# Reading the interface of a minibinder, edit by edit

Our target was a bacterial DUF6881 domain-containing protein.

Target sequence: MKYYKRNWDEPRGDEFDFWGTSLWYFECGEDDYALRQIEVYGDGTVLKYDENHPEDQYGKLSEAPFEADEFAEFEITKEEFENIWLNEQ

Starting minibinder sequence: SNYNMAEARKLAEIIFEKIMKAFFEAKTPEEFAAGLNKIRKEAGMTEKEFGKYLRKNQFKIASILKKVKALQ

Predicted complex (target, then binder):
């Protein structure tokens, strides 16, 4: 398992632009695909996705590979990911 | 649902290749936007559905666009 935290410096591009920019957290399996995903917006909105809850009206779990050479600089610990997953919304 | 994670990932790869080609071929931002709209329609997605699709995959798409720009 690998864990990442990465900023997205643009608003969403939809009717929720007022949420602001976002901080994205990923738990990725050995195949480089996301198993859990957290989106934390500047206004405090938090979205969470996993295999059992992959989609809502606002978003969906990523279907893209998170390649290690591109994401290595964004790596975080499992503990940091779990703190956000368990304590946010 | 768990029905077809592999098929969803395979479809995503096809869409990413189409986005890459559309960006490589576009001479203007307007041509790229038209290319994206064509990809959306071919995939059978509404504008809202396609927006969610791009957003959930935004880091991969940004990586693709950066790589294409470096070749130009």
């Amino acid at each position: 398992m690998k864990y990442y935290k990465r900023n997205w410096d643009e608003p969403r591009g939809d009717e929720f632009d007022f949420w602001g920019t976002s901080l994205w957290y990923f738990e990725c399996g050995e195949d480089d695909y996301a198993l859990r995903q957290i989106e934390v917006y500047g206004d405090g909105t938090v979205l969470k996705y996993d295999e059992n809850h992959p989609e809502d009206q606002y978003g969906k779990l990523s279907e893209a590979p998170f390649e290690a050479d591109e994401f290595a600089e964004f790596e975080i610990t499992k503990e940091e990911f779990e703190n956000i997953w368990l304590n946010e919304q | 649902s768990n029905y077809n994670m592999a098929e969803a990932r395979k479809l995503a790869e096809i869409i990413f290749e189409k986005i890459m080609k559309a960006f490589f071929e576009a001479k203007t931002p307007e041509e790229f936007a038209a290319g994206l709209n064509k990809i959306r329609k071919e995939a059978g997605m509404t504008e809202k559905e396609f927006g969610k699709y791009l957003r959930k995959n935004q880091f991969k798409i940004a990586s693709i666009l950066k790589k294409v720009k470096a070749l130009q």

Every structure and binding outcome here was predicted, with no affinity measurement behind it.

## 1. Ala12His

Let's begin in the binder's first helix with Ala12His, where the alanine rested against target Glu63. Predicted binding was far weaker than for the parent, our starting design. The histidine hydrogen-bonded to Glu63, and binder Lys60 gained a salt bridge to target Glu70, so the contacts did not explain the drop. Perhaps the ring was too bulky.

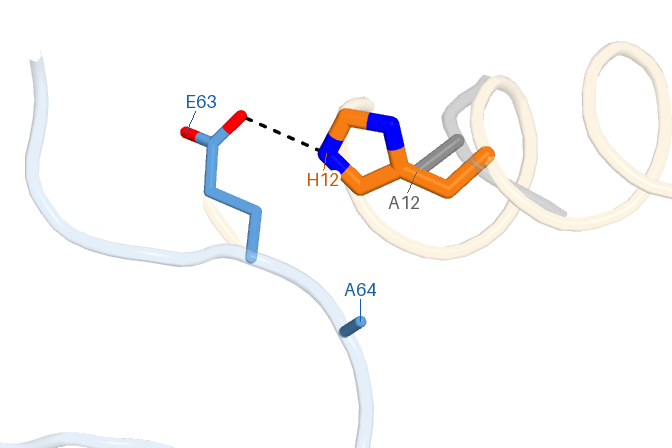
Ala12His beside target Glu63 and Ala64, with the old side chain gray, the new one orange and target residues blue. In every panel, a dashed line is a polar contact in that particular model; the text follows the consensus of the predictions, so the two can differ.

## 2. Phe59Leu

Phe59Leu took us to the binder's third helix, where the phenylalanine nestled among target Arg6, Asn7, Trp8, Trp24, Phe26 and Phe71. This candidate ranked far worse, and it could not be placed reliably on the target. Leucine probably lacked the size and flat face to fill such an aromatic pocket.

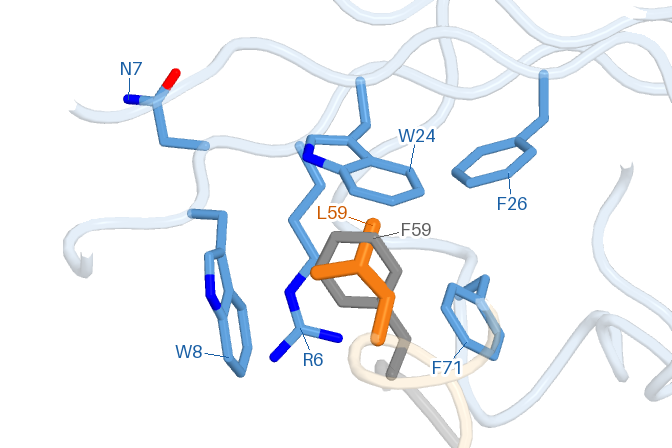
Phe59Leu among target Arg6, Asn7, Trp8, Trp24, Phe26 and Phe71.

## 3. Arg55Glu

Arg55Glu reversed a charge one turn away. The arginine had formed a salt bridge with target Asp14, hydrogen-bonded to the backbone of Arg12, and lain against Arg12 and Trp24. Predicted affinity fell sharply, leaving no trustworthy bound arrangement. A glutamate would presumably repel Asp14, besides giving up arginine's reach.

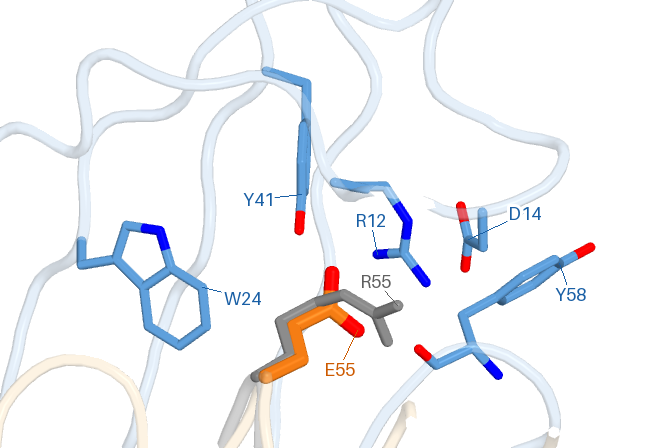
Arg55Glu laid onto the parent's pose, near target Arg12, Asp14 and Trp24.

## 4. Gln58Trp

Gln58Trp enlarged a third-helix residue that touched target Trp8 and Trp24. It came out far behind in the prediction. The new ring kept both neighbors and reached target Arg12, but binder Asn57 lost its packing against target Ala64. Accommodating so large a group may have disturbed the adjacent fit.

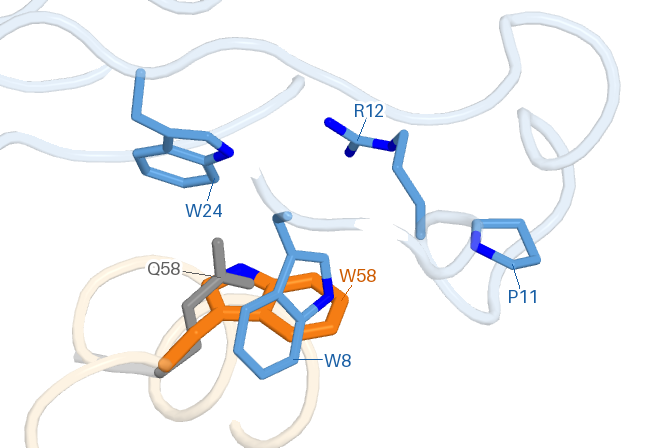
Gln58Trp with target Trp8, Pro11, Arg12 and Trp24.

## 5. Met5Phe

Met5Phe changed a first-helix residue that had no consistent contact with the target. Predicted binding was stronger, and this candidate became the parent. The phenylalanine settled against target Glu51, while binder Tyr3 gained a hydrogen bond to target Glu63. A rigid ring plausibly extended the interface where flexible methionine had not.

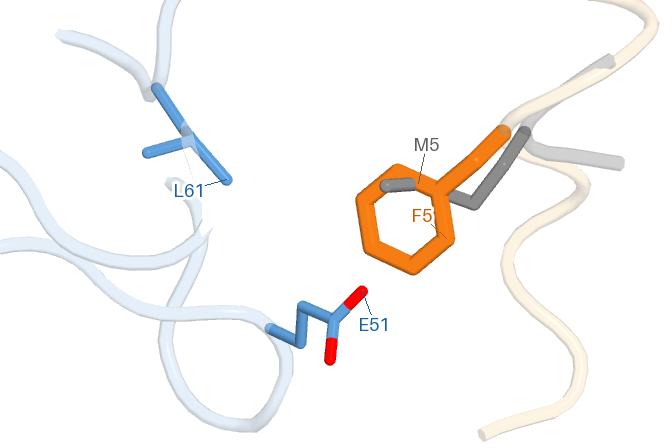
Met5Phe near target Glu51 and Leu61.

## 6. Ala8Ser + Lys56Ala

Now consider Ala8Ser + Lys56Ala. Binder Ala8, in the first helix, touched target Glu63. Binder Lys56, in the third, made a salt bridge to that glutamate and a backbone hydrogen bond to target Ser62, but sat near the positive charge of target Lys60.

The pair ranked better and was carried forward. Ser8 hydrogen-bonded to Glu63, Ala56 rested on target Lys60, and binder Phe5 and Lys52 packed more extensively. Either the new bond or relief of charge repulsion could have helped; this comparison could not separate them.

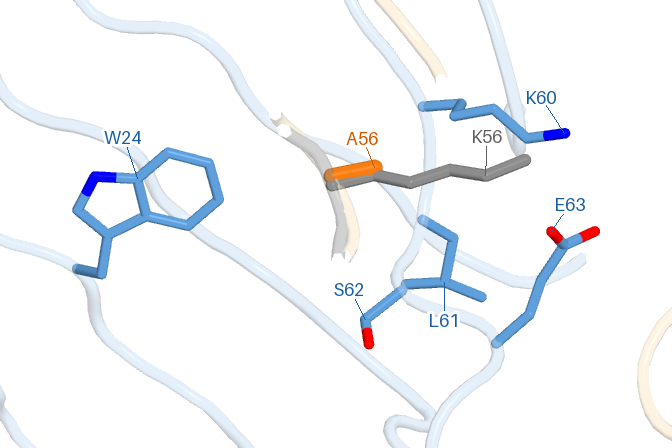
Lys56Ala with target Lys60, Ser62 and Glu63.

## 7. Tyr53Phe

Tyr53Phe removed a hydroxyl from a third-helix residue that only grazed target Lys60 and Glu63. Predicted affinity rose, so the edit joined the parent. Phe53 and binder Arg9 now packed against Glu63, and binder Asn57 gained a hydrogen bond to it. The hydroxyl may have been awkward to accommodate there.

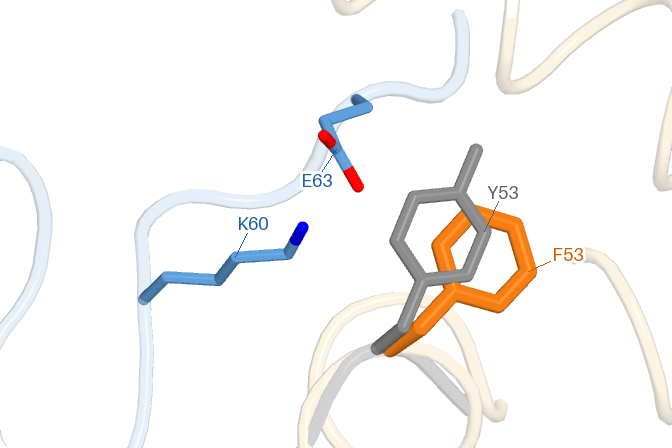
Tyr53Phe beside target Lys60 and Glu63.

## 8. Gln58Gly

Gln58Gly removed the binder side chain lying against target Trp8 and Trp24. The edit was predicted to be neutral, and the parent stayed. Glycine kept only a faint contact with Trp8, suggesting that the glutamine's packing had contributed little.

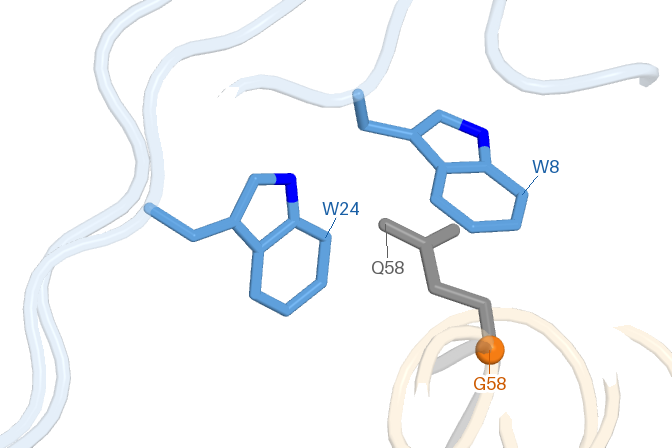
Gln58Gly beside target Trp8 and Trp24.

## 9. Ala12His

Ala12His appeared again, on the updated parent, where the alanine still touched target Glu63. The candidate ranked worse. Histidine again hydrogen-bonded to Glu63, but binder Arg9 and Phe53 lost their packing on that residue, and Asn57 lost a hydrogen bond to it. The larger side chain seemed to compete with its own neighbors.

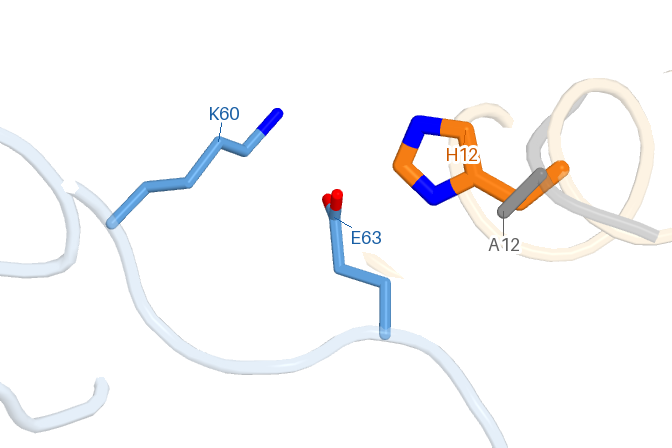
Ala12His near target Lys60 and Glu63.

## 10. Tyr3Arg

Tyr3Arg altered the binder's opening loop, where the tyrosine leaned on target Pro54. Predicted binding was about the same, and the edit was not kept. Arginine found no lasting partner, and binder Ala12 lost touch with target Glu63. Apparently neither lost contact was essential.

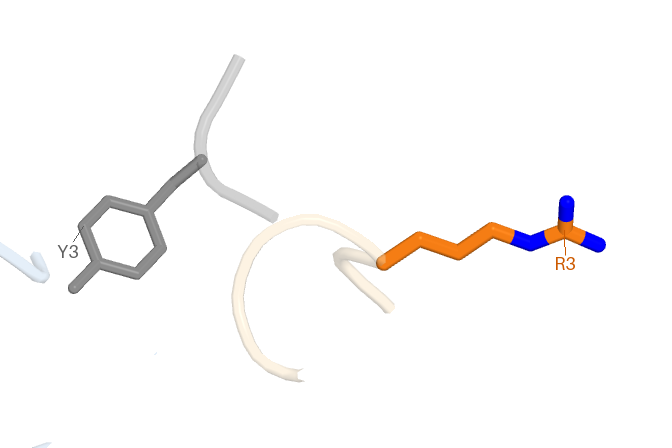
Tyr3Arg with the parent laid onto the new pose and no target residue close enough to draw.

## 11. Gln58Leu

Gln58Leu put a hydrophobic side chain where glutamine met target Trp8 and Trp24. It ranked level with the parent, which was retained. Leucine touched both rings, binder Asn57 gained packing on target Glu63, and binder Ser63 lost its hydrogen bond to target Glu70. Position 58 thus looked tolerant, short of tryptophan's bulk.

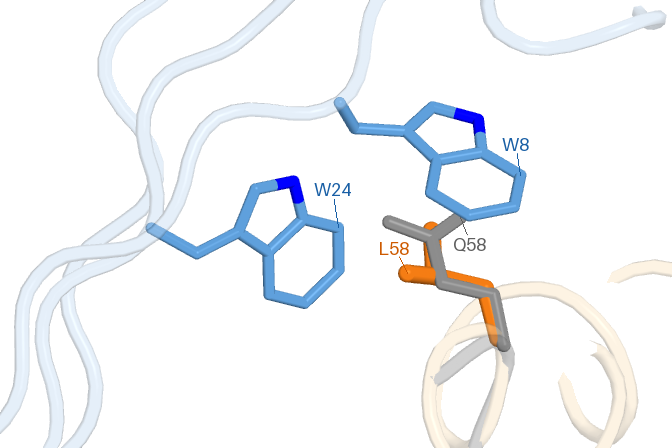
Gln58Leu with target Trp8 and Trp24.

## 12. Ser63Asn

Farther along the third helix, Ser63Asn lengthened a residue that hydrogen-bonded to target Glu70. Predicted affinity held steady, and serine stayed. Asparagine preserved the bond and added packing against Glu70, so either small polar group appeared adequate.

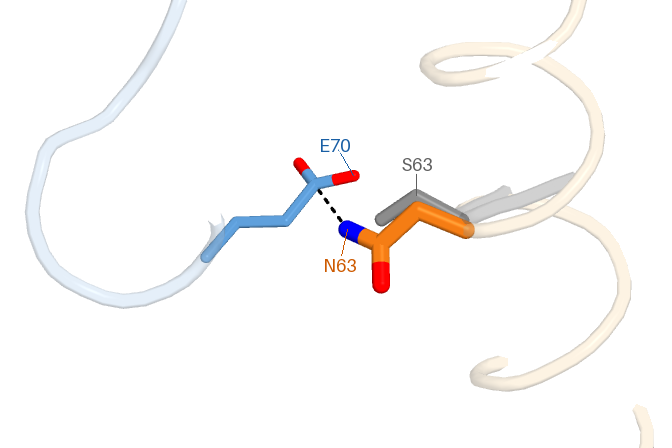
Ser63Asn beside target Glu70.

## 13. Phe53Leu

Phe53Leu replaced the binder ring resting on target Glu63. It came out about even in the prediction and was set aside. Leucine only brushed target Lys60 and Glu63; binder Asn57 gained packing on Glu63, while binder Ser63 lost its bond to target Glu70. Phenylalanine's advantage over tyrosine therefore probably owed more to the missing hydroxyl than to ring packing.

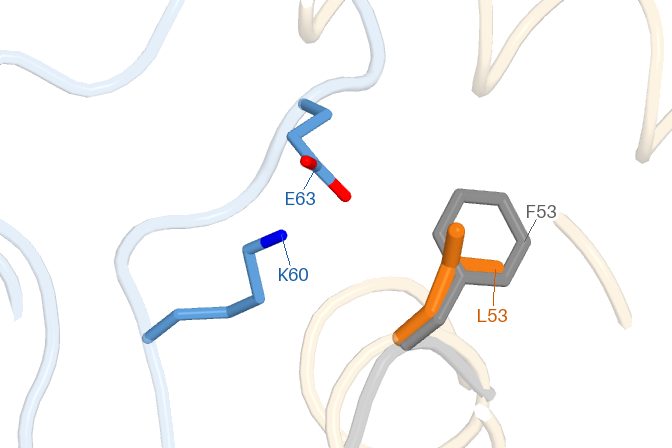
Phe53Leu near target Lys60 and Glu63.

## 14. Phe16Leu

Phe16Leu trimmed a first-helix residue that lay against target Ala64. The ranking hardly moved, and the parent stood. Leucine scarcely reached Ala64, and binder Phe53 lost its packing on target Glu63. A backbone hydrogen bond from binder Ala56 to target Ser62 and a salt bridge from binder Lys67 to target Glu70 may have compensated.

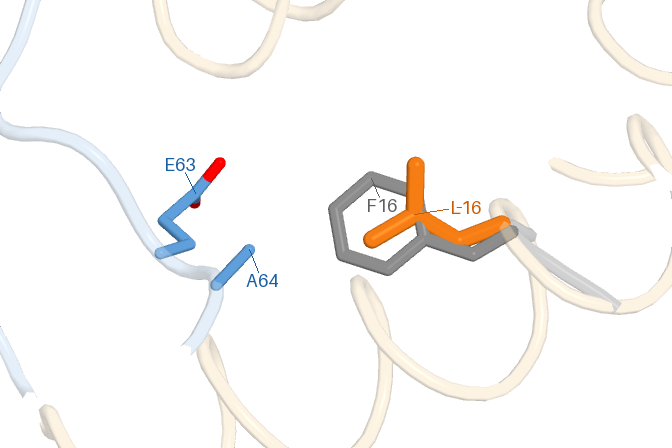
Phe16Leu with target Glu63 and Ala64.

## 15. Phe53Tyr + Ala56Lys

Phe53Tyr + Ala56Lys restored the starting residues at positions touching target Glu63 and Lys60, respectively. Predicted binding was much weaker. Lysine regained its salt bridge to Glu63, along with its closeness to target Lys60, while tyrosine only skimmed Glu63. Binder Ser8, Ala12 and Asn57 each lost an interaction with that glutamate. Repulsion and a disrupted network were plausible causes, though neither edit could be blamed alone.

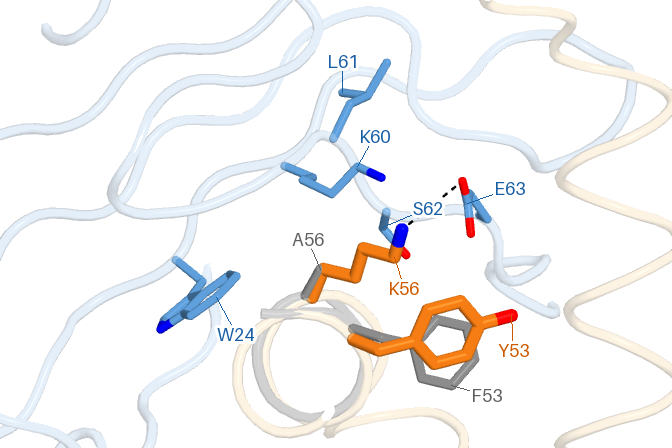
Phe53Tyr + Ala56Lys near target Lys60, Ser62 and Glu63.

## 16. Met20Gly + Asn37Glu

Met20Gly + Asn37Glu changed the binder's first and second helices, at positions without persistent target contacts. Together they were predicted to be neutral, and neither was kept. The replacements did not engage the target either, which likely explained the indifference.

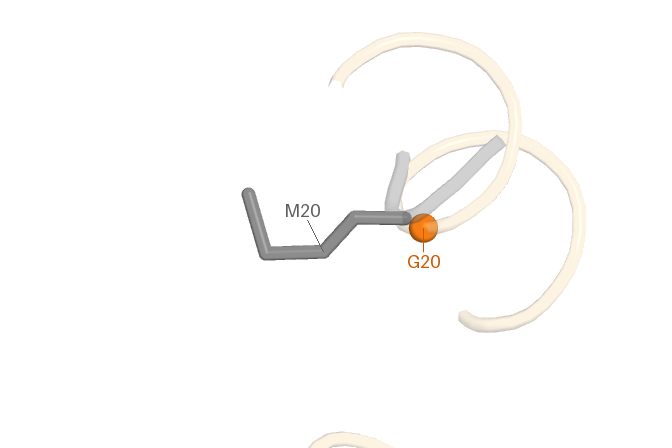
Met20Gly, with no target residue near enough to show.

## 17. Asn57Arg

Asn57Arg changed a third-helix residue that hydrogen-bonded to target Ser62 and Glu63, and to the backbone of Glu63 and Ala64. The edit was predicted to be strongly deleterious. Arginine made a salt bridge to Glu63, but the asparagine's bonds disappeared, and binder Tyr3 and Phe5 lost their packing on the target. Charge attraction apparently could not replace a short amide's precise fit.

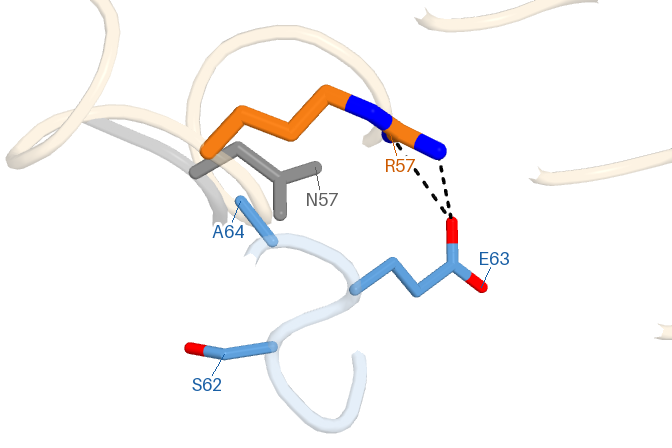
Asn57Arg with target Ser62, Glu63 and Ala64.

## 18. Ser8Asn

Ser8Asn enlarged the first-helix serine that hydrogen-bonded to target Glu63. Predicted affinity was essentially unchanged, and the parent remained. Asparagine made only glancing contact with Glu63, and binder Phe53 lost its packing there. The serine's bond thus seemed dispensable.

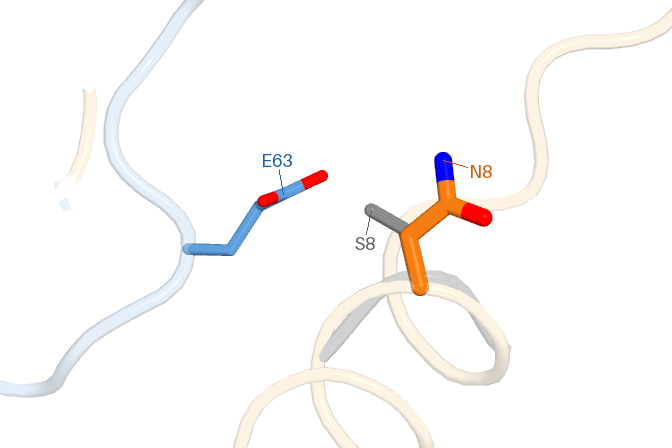
Ser8Asn beside target Glu63.

## What the predictions favored

The best design was candidate 7, carrying Met5Phe + Ala8Ser + Tyr53Phe + Lys56Ala. It ranked far better than the start, with a confidently predicted interface.

Final sequence: SNYNFAESRKLAEIIFEKIMKAFFEAKTPEEFAAGLNKIRKEAGMTEKEFGKFLRANQFKIASILKKVKALQ

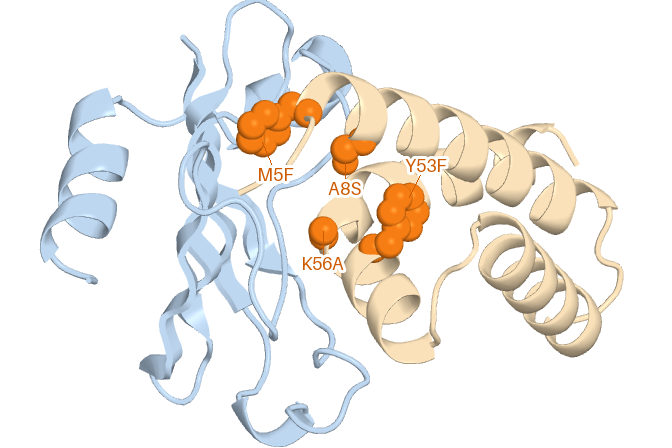
The whole final complex, with the target pale blue, the binder pale orange and side chains that differ from the start as orange spheres.

So what did this target want? Above all, the predictions favored a set of anchors on the binder's third helix: aromatic Phe59 in the pocket around target Trp8 and Trp24, positive Arg55 beside target Asp14, and compact Asn57 hydrogen-bonding along the target loop from Ser62 to Ala64.

Around those anchors, they favored phenylalanine at binder position 5, a small residue at 12, and a hydrophobic side chain without a hydroxyl at 53. Alanine at 56 belonged to the better designs, although that position was never edited alone. Binder positions 3, 8, 16, 58 and 63 allowed some latitude.

The predictions argued against shrinking the ring at 59, reversing the charge at 55, adding much bulk at 12, 57 or 58, and probably placing a positive charge beside target Lys60. Around target Glu63 especially, they favored side chains that fitted together over a new hydrogen bond or salt bridge that displaced neighboring contacts.